# Dressing a Nanobody for a Greasy, Acidic Surface

How can one protein surface satisfy oily and negatively charged neighbours at once? The target here, a Mu-like prophage FluMu N-terminal domain-containing protein from Thalassospira, poses that problem. Its binding site sets large non-polar side chains close to acidic ones, and nearby loops expose backbone that can hydrogen-bond. The binder is a nanobody, which meets the target mainly through three loops, CDR1, CDR2 and CDR3.

Nothing described here has been made or tested in a laboratory: the structures are modelled, and every effect on binding is a prediction.

Target sequence: MATKKQSIVPTITLEGRDKKGERFVYLAGKSVEVLASEAKDLIDKKQAVAASDLEVSAQPSAPVVEPDPDIATVDQIFAVMENVAEEDFTADGRPKVEALEKLTGLEVTAKRRDAAWEKFVAAENAAGK

Starting nanobody, the first reference: QVQLQESGGGLVQAGGSLRLSCAASGRAFHLYNMGWFRQAPGKEREFVAAVRGHGGSTYYADSVKGRFTISRDNAKNTVFLQMNSLKPEDTAVYYCAGYVGNGPSSDPNEYAYWGKGTQVTVSS

Here is the predicted structure of the unmutated complex.
């Protein structure tokens, strides 16, 4: 049987590291698709609700947890991409996390660096078409 | 985003040398991988050389290795192609191209920005 995924809405901002040690963030109130086993665990711990359950909600939500201000958002990383010095790229051509931390003044996760870089690459190349 | 303009083409005798320039306008030029392509009459556009935006890695078509040198000056937003030991089969329109990505490419479809080209004619 194929592994099943489920859409959930976290009730608090969920942060952690994946198997590779890279940080992830699931923002409170934003739907995310995860493995069904992970979804069940989060719902059982009351850290998320199934997205389908929200369409009937008039319930007071848990307080929205603000994103950690010490961790750069994708948009904050994106904003500094053009300022990365030419010596501050990895061997495979991505901006170094350490350089982005210096430019933003914030902690930068590799996952958010990758997302911001992909967004930046797409934006720069789309302007040529 | 950038605009590209080639210069330095012309007529040269076989065995001679020519230096092409490509001026880029725009910001963050060092993020752009840059390449030269050429197209002779009746032939498909062909890769010549590429240089990475950062770190200076270069890549050449086999037909030009040892004769052509790509280089860049990020302070002047300029890419160069030094062409030595020119042969009549090097006669073509030469195009400068650029894109943002992880490394340089020989695939013209990867390149988002193109110059208008400059003619190089190598006579016998």
């Amino acid at each position: 049987m194929a592994t099943k995924k489920q859409s959930i809405v976290p009730t608090i901002t969920l942060e952690g590291r994946d198997k590779k040690g890279e940080r992830f963030v699931y923002l409170a109130g934003k739907s995310v698709e995860v493995l069904a086993s992970e979804a069940k665990d989060l719902i059982d711990k009351k850290q998320a609700v199934a997205a389908s359950d929200l369409e009937v909600s008039a319930q007071p939500s848990a307080p929205v947890v603000e994103p950690d201000p010490d961790i750069a958002t994708v948009d904050q990383i994106f904003a500094v991409m053009e300022n990365v010095a030419e010596e501050d790229f990895t061997a495979d051509g991505r901006p170094k996390v350490e350089a982005l931390e210096k430019l933003t003044g914030l902690e930068v996760t590799a996952k958010r660096r990758d997302a911001a870089w992909e967004k930046f690459v797409a934006a720069e190349n789309a302007a040529g078409k | 985003q950038v605009q590209l303009q080639e210069s330095g083409g012309g007529l040269v005798q076989a065995g001679g040398s020519l230096r092409l320039s490509c001026a880029a306008s725009g910001r963050a030029f060092h993020l752009y991988n840059m390449g030269w392509f050429r197209q002779a009459p009746g032939k498909e556009r062909e890769f010549v050389a590429a240089v990475r935006g950062h770190g200076g890695s270069t890549y050449y078509a086999d037909s030009v290795k040892g004769r052509f040198t790509i280089s860049r000056d990020n302070a002047k937003n300029t890419v160069f192609l030094q062409m030595n030991s020119l042969k009549p089969e090097d006669t073509a329109v030469y195009y400068c191209a650029g894109y943002v990505g992880n490394g340089p490419s020989s695939d013209p479809n990867e390149y988002a920005y193109w110059g208008k080209g400059t003619q190089v004619t190598v006579s016998s």

Residues are numbered straight along each chain, so binder numbers may differ from standard antibody schemes. On the target, Phe89, Trp117, Phe120 and Val121 supply the oily character, while Glu82, Glu86, Asp92 and Glu124 supply the acid. Each trial changes one binder residue in the current reference. A replacement is carried forward only if its predicted affinity is higher.

## Trial 1: Tyr32Ala

What happens when the tyrosine at CDR1 position 32 is cut back to a small alanine?

Result: Predicted affinity decreases greatly, and the reference stays. In the reference, Tyr32 hydrogen-bonds to the target's Glu124. With Ala32, the model settles on no reliable placement, so no new contacts can be read. Alanine probably fails because it offers neither tyrosine's ring nor its polar group.

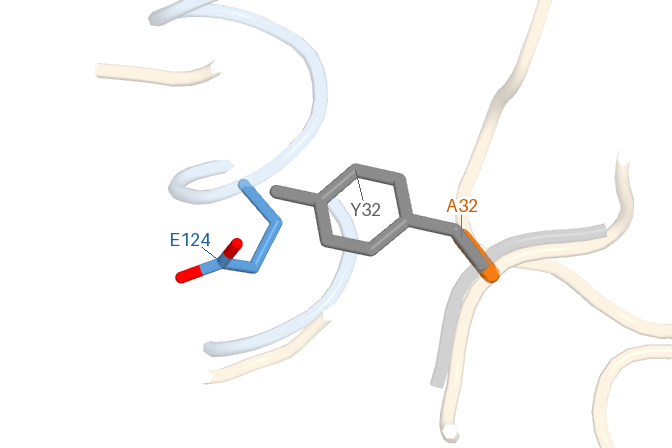
Close-up of Tyr32Ala, with the old side chain gray, the new one orange and the target's Glu124 blue. These views use one predicted model apiece and draw its polar contacts as dashes; only those that persist from model to model count as bonds in the text.

## Trial 2: Val100Gly

Can CDR3 position 100 do without a side chain?

Result: No; predicted affinity decreases by a large margin, and the reference is unchanged. Val100 lies against the target's Trp117, Val121 and Glu124, and its backbone hydrogen-bonds to Asn125. The glycine variant gives no trustworthy complex. A likely reason is that glycine has no side chain to cover the oily surface.

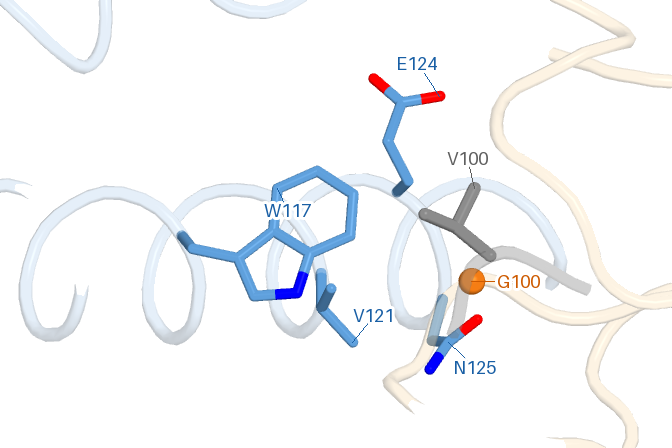
Close-up of Val100Gly with the target's Trp117, Val121, Glu124 and Asn125.

## Trial 3: Tyr99Phe

Next door in CDR3, what does position 99 gain or lose when tyrosine gives up its hydroxyl and becomes phenylalanine?

Result: Predicted affinity increases, so Tyr99Phe joins the reference. Yet both the old and the new side chain only graze the target's Asn125. The contacts do not explain the gain.

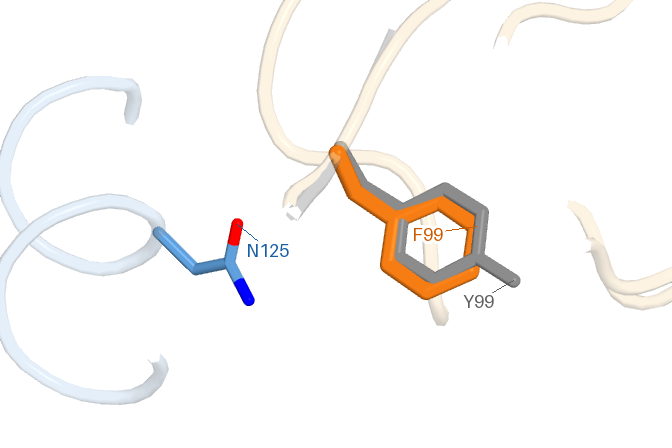
Close-up of Tyr99Phe with the target's Asn125.

## Trial 4: Val100Tyr

If position 100 faces oily residues, would a large aromatic tyrosine suit it?

Result: The replacement brings a large decrease in predicted affinity and is dropped. In the current reference, Val100 touches the target's Trp117, Phe120, Val121 and Glu124, and keeps its backbone hydrogen bond to Asn125. Tyr100 leaves the modelled pose too uncertain to interpret. Tyrosine may simply be too bulky for the space valine fills.

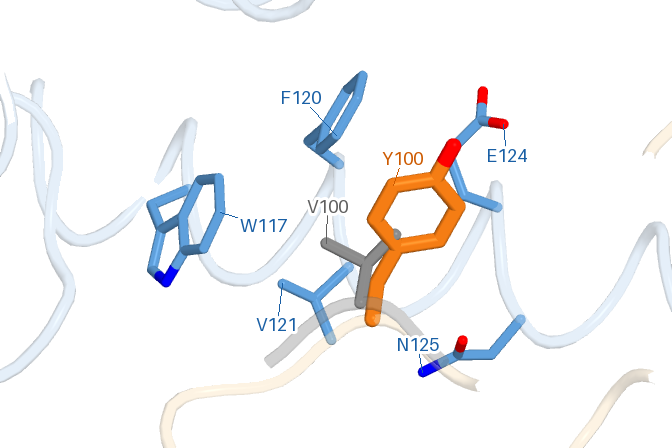
Close-up of Val100Tyr with the target's Trp117, Phe120, Val121, Glu124 and Asn125.

## Trial 5: Val100Lys

Glu124 is close to position 100, so could a positively charged lysine work there?

Result: Predicted affinity again decreases greatly, and valine remains in the reference. The same contacts with Trp117, Phe120, Val121, Glu124 and Asn125 are at stake, and the lysine variant yields no dependable arrangement to replace them. Lysine's charge is probably a poor match for the mostly non-polar surroundings, even with an acid nearby.

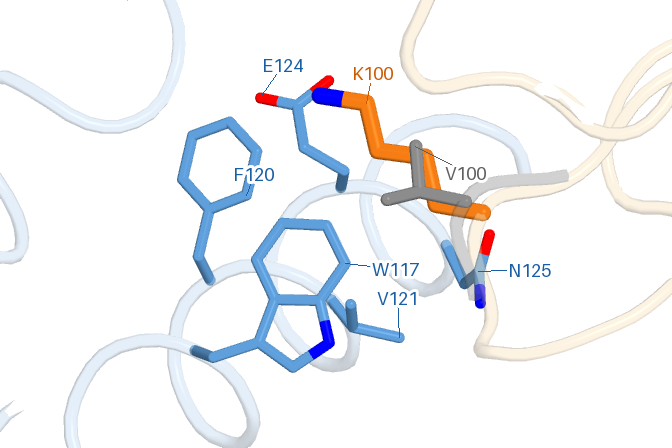
Close-up of Val100Lys with the target's Trp117, Phe120, Val121, Glu124 and Asn125.

## Trial 6: Tyr32Asn

Asparagine can also hydrogen-bond. Can it stand in for Tyr32 in CDR1?

Result: It cannot, by this prediction: affinity decreases greatly and the reference stands. Tyr32's hydrogen bond to the target's Glu124 has no readable successor, because the variant's pose is not confident. Asparagine is polar but smaller and lacks an aromatic ring, which suggests that polarity alone is not enough here.

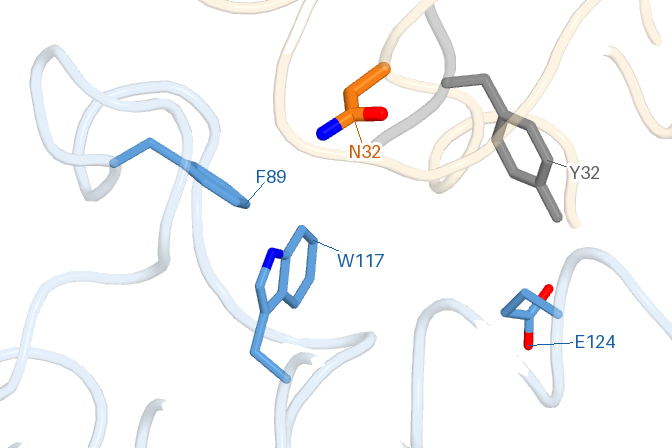
Close-up of Tyr32Asn, the variant laid onto the earlier design's pose, with the target's Phe89, Trp117 and Glu124.

## Trial 7: Asn102Gly

What does the asparagine at CDR3 position 102 contribute, judged by swapping it for glycine?

Result: Predicted affinity decreases, though less drastically than in the trials at positions 32 and 100. The reference keeps Asn102, which rests against the target's Gly93 and hydrogen-bonds to Trp117. Gly102 makes no lasting contact with the target, plausibly because it has no side chain to offer.

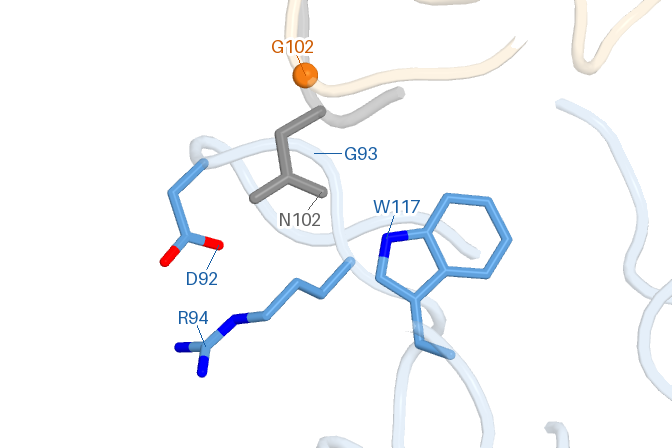
Close-up of Asn102Gly with the target's Asp92, Gly93, Arg94 and Trp117.

## Trial 8: Leu31Val

Is a slightly smaller oily side chain as good as leucine at CDR1 position 31?

Result: Not here; predicted affinity decreases, and leucine stays in the reference. Leu31 touches the target's Glu82, Phe89 and Phe120. Val31 keeps Phe89 and picks up Trp117, but loses the other two. Valine's smaller size may limit what it can cover.

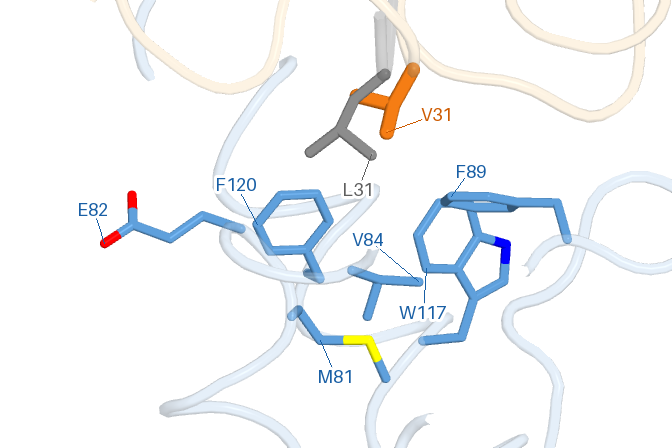
Close-up of Leu31Val with the target's Met81, Glu82, Val84, Phe89, Trp117 and Phe120.

## Trial 9: Ala28Pro

How does CDR1 respond when the alanine at position 28 becomes proline?

Result: Predicted affinity increases, and Ala28Pro is carried forward alongside Tyr99Phe. The contacts point the other way: Ala28 lies against the target's Glu82, whereas Pro28 hardly meets it. Elsewhere, the binder's Gln1 loses its backbone hydrogen bond to Glu124 and its contact with Ala127. The gain therefore remains unexplained.

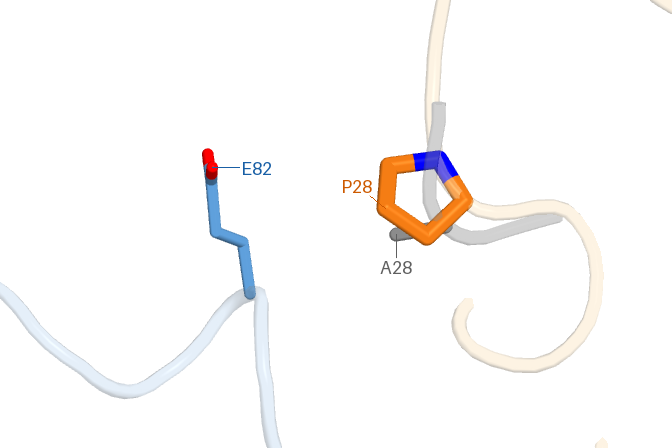
Close-up of Ala28Pro with the target's Glu82.

## Trial 10: Leu31Pro

Does proline also suit CDR1 position 31, in place of leucine?

Result: Predicted affinity decreases greatly, so the reference keeps Leu31. That leucine touches the target's Phe89 and Phe120; Pro31 makes only slight contact with Phe89 and Trp117. The binder's His30 gains contact with Phe89, but Asn102 loses its hydrogen bond to Trp117. Proline's smaller side chain probably covers the oily patch less well.

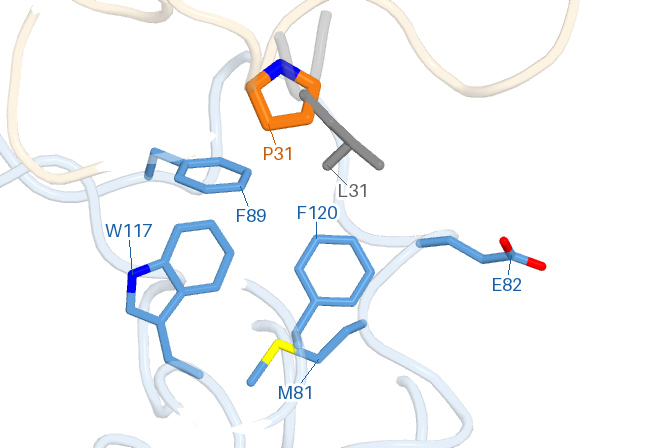
Close-up of Leu31Pro with the target's Met81, Glu82, Phe89, Trp117 and Phe120.

## Trial 11: Gly103Tyr

What if CDR3 position 103, a bare glycine, receives a large aromatic side chain?

Result: Predicted affinity increases, and Gly103Tyr enters the reference with Tyr99Phe and Ala28Pro. Gly103 has no stable contact with the target. Tyr103 lies against Thr11, Ala28, Gly29 and Asp92, while the neighbouring Asn102 gains a hydrogen bond to the backbone of Asp92. Tyrosine's size likely lets it cover surface that glycine leaves bare.

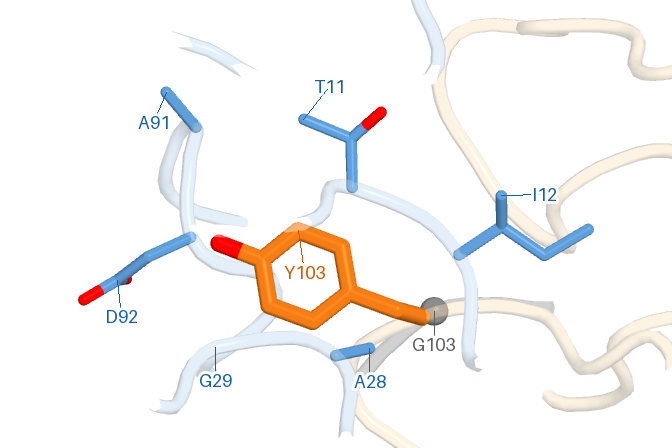
Close-up of Gly103Tyr, the old binder laid onto the new pose, with the target's Thr11, Ile12, Ala28, Gly29, Ala91 and Asp92.

## Trial 12: Arg27His

Can histidine take over from arginine at CDR1 position 27?

Result: The prediction is a large decrease in affinity, and Arg27 stays in the reference. Arg27 forms salt bridges with the target's Glu82 and Glu124; His27 has no stable contact. Gln1 regains a backbone hydrogen bond to Glu124, while Tyr113 loses contact with Ala127. Histidine is shorter and usually carries little positive charge at neutral pH, so it is probably a weak partner for two acids.

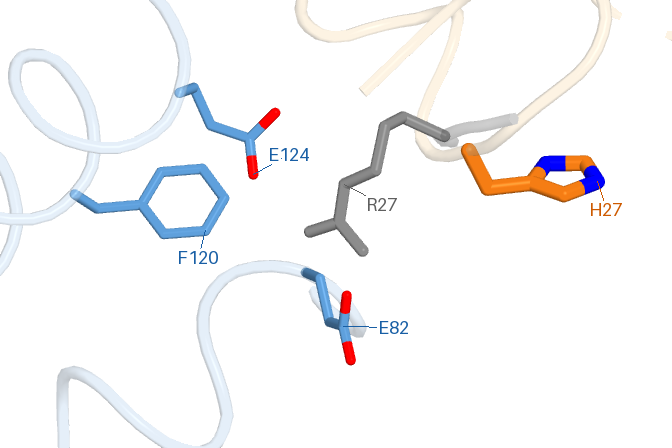
Close-up of Arg27His with the target's Glu82, Phe120 and Glu124.

## Trial 13: Tyr59Gly

How much depends on the tyrosine at CDR2 position 59, if glycine replaces it?

Result: Predicted affinity is essentially unchanged, and the reference stays as it is. Tyr59 hydrogen-bonds to both the side chain and the backbone of the target's Thr11, and also touches Ile12. Gly59 keeps none of this. The contacts alone would suggest a loss, so they do not account for the result.

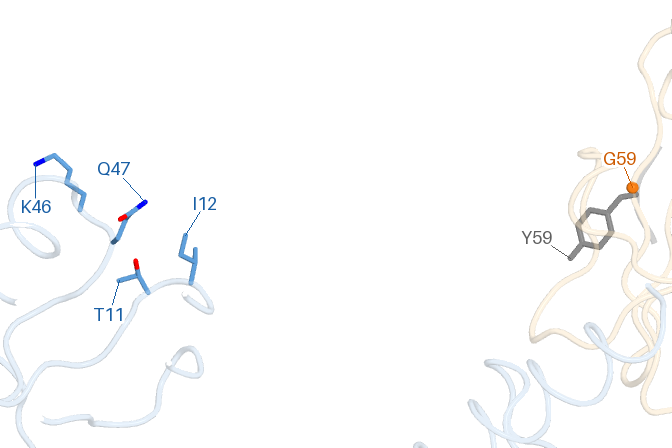
Close-up of Tyr59Gly with the target's Thr11, Ile12, Lys46 and Gln47.

## Trial 14: Leu31Ile

Isoleucine has the same number of atoms as leucine. Does it serve equally well at position 31?

Result: Predicted affinity decreases greatly; the reference retains leucine. Ile31 still meets the target's Phe89 and Phe120 but loses Glu82. His30 gains contact with Phe89, while Asn102 loses Gly93 and Tyr103 loses Asp92. Because the two side chains match in size and oiliness, their different branching may matter.

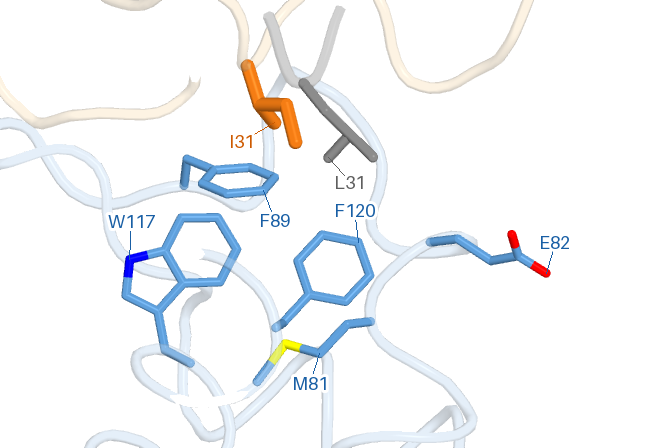
Close-up of Leu31Ile with the target's Met81, Glu82, Phe89, Trp117 and Phe120.

## Trial 15: His54Leu

At CDR2 position 54, can oily leucine replace histidine?

Result: Predicted affinity decreases by a wide margin, and His54 remains. Both side chains touch the target's Phe89 and Gly93, so the direct contacts look alike. The losses lie elsewhere: Arg52's hydrogen bond to the backbone of Ala91, and Asn102's contact with Gly93 and hydrogen bond to Trp117. These may explain the drop, but why leucine would disturb them is unclear.

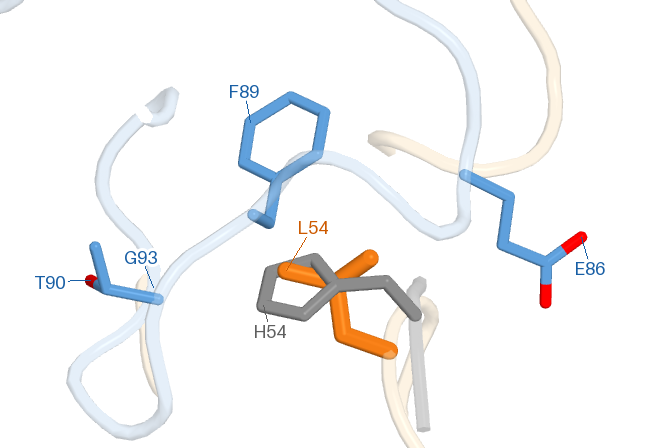
Close-up of His54Leu with the target's Glu86, Phe89, Thr90 and Gly93.

## Trial 16: Asn109Thr

Does it matter whether CDR3 position 109 holds asparagine or threonine?

Result: Predicted affinity stays about the same, and the reference is kept. Neither side chain holds a stable contact with the target, which fits the lack of effect.

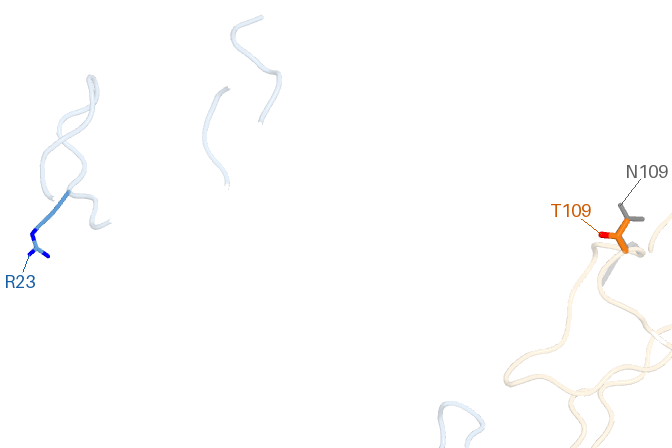
Close-up of Asn109Thr with the target's Arg23.

## The best design

The best design combines Tyr99Phe, Ala28Pro and Gly103Tyr. Its predicted affinity is much higher than that of the starting nanobody, and its modelled interface is confident.

Final nanobody: QVQLQESGGGLVQAGGSLRLSCAASGRPFHLYNMGWFRQAPGKEREFVAAVRGHGGSTYYADSVKGRFTISRDNAKNTVFLQMNSLKPEDTAVYYCAGFVGNYPSSDPNEYAYWGKGTQVTVSS

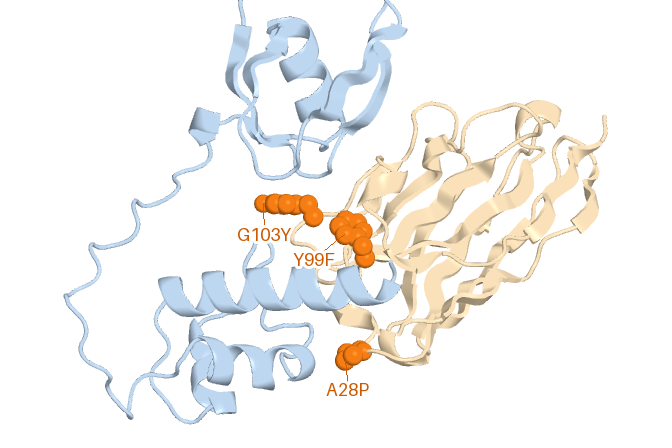
The whole final complex, with the target pale blue, the binder pale orange and the side chains that differ from the start shown as orange spheres.

## What this target wants from a binder

The predictions favor a compact, non-polar side chain at position 100, against Trp117, Phe120 and Val121: valine outperforms glycine, tyrosine and lysine. At position 31 they favor leucine specifically, since valine, isoleucine and proline all do worse. Being oily is not sufficient there.

Around the acids, the predictions favor arginine at 27, facing Glu82 and Glu124, and tyrosine at 32, where neither alanine nor asparagine substitutes. They also favor keeping His54 over leucine and Asn102 over glycine, though each rests on a single comparison.

Tyrosine at 103 adds useful cover over Thr11, Ala28, Gly29 and Asp92. Phenylalanine at 99 and proline at 28 are also favored, but for reasons the contacts do not reveal. Positions 59 and 109 tolerate the one replacement tried at each.

What to avoid, then, is trimming or overfilling position 100, placing a charge there, or giving up Arg27's salt bridges. Contacts are a guide rather than a tally: Tyr59 can lose all of its own with little predicted effect, while isoleucine at 31 keeps most of leucine's and still does far worse.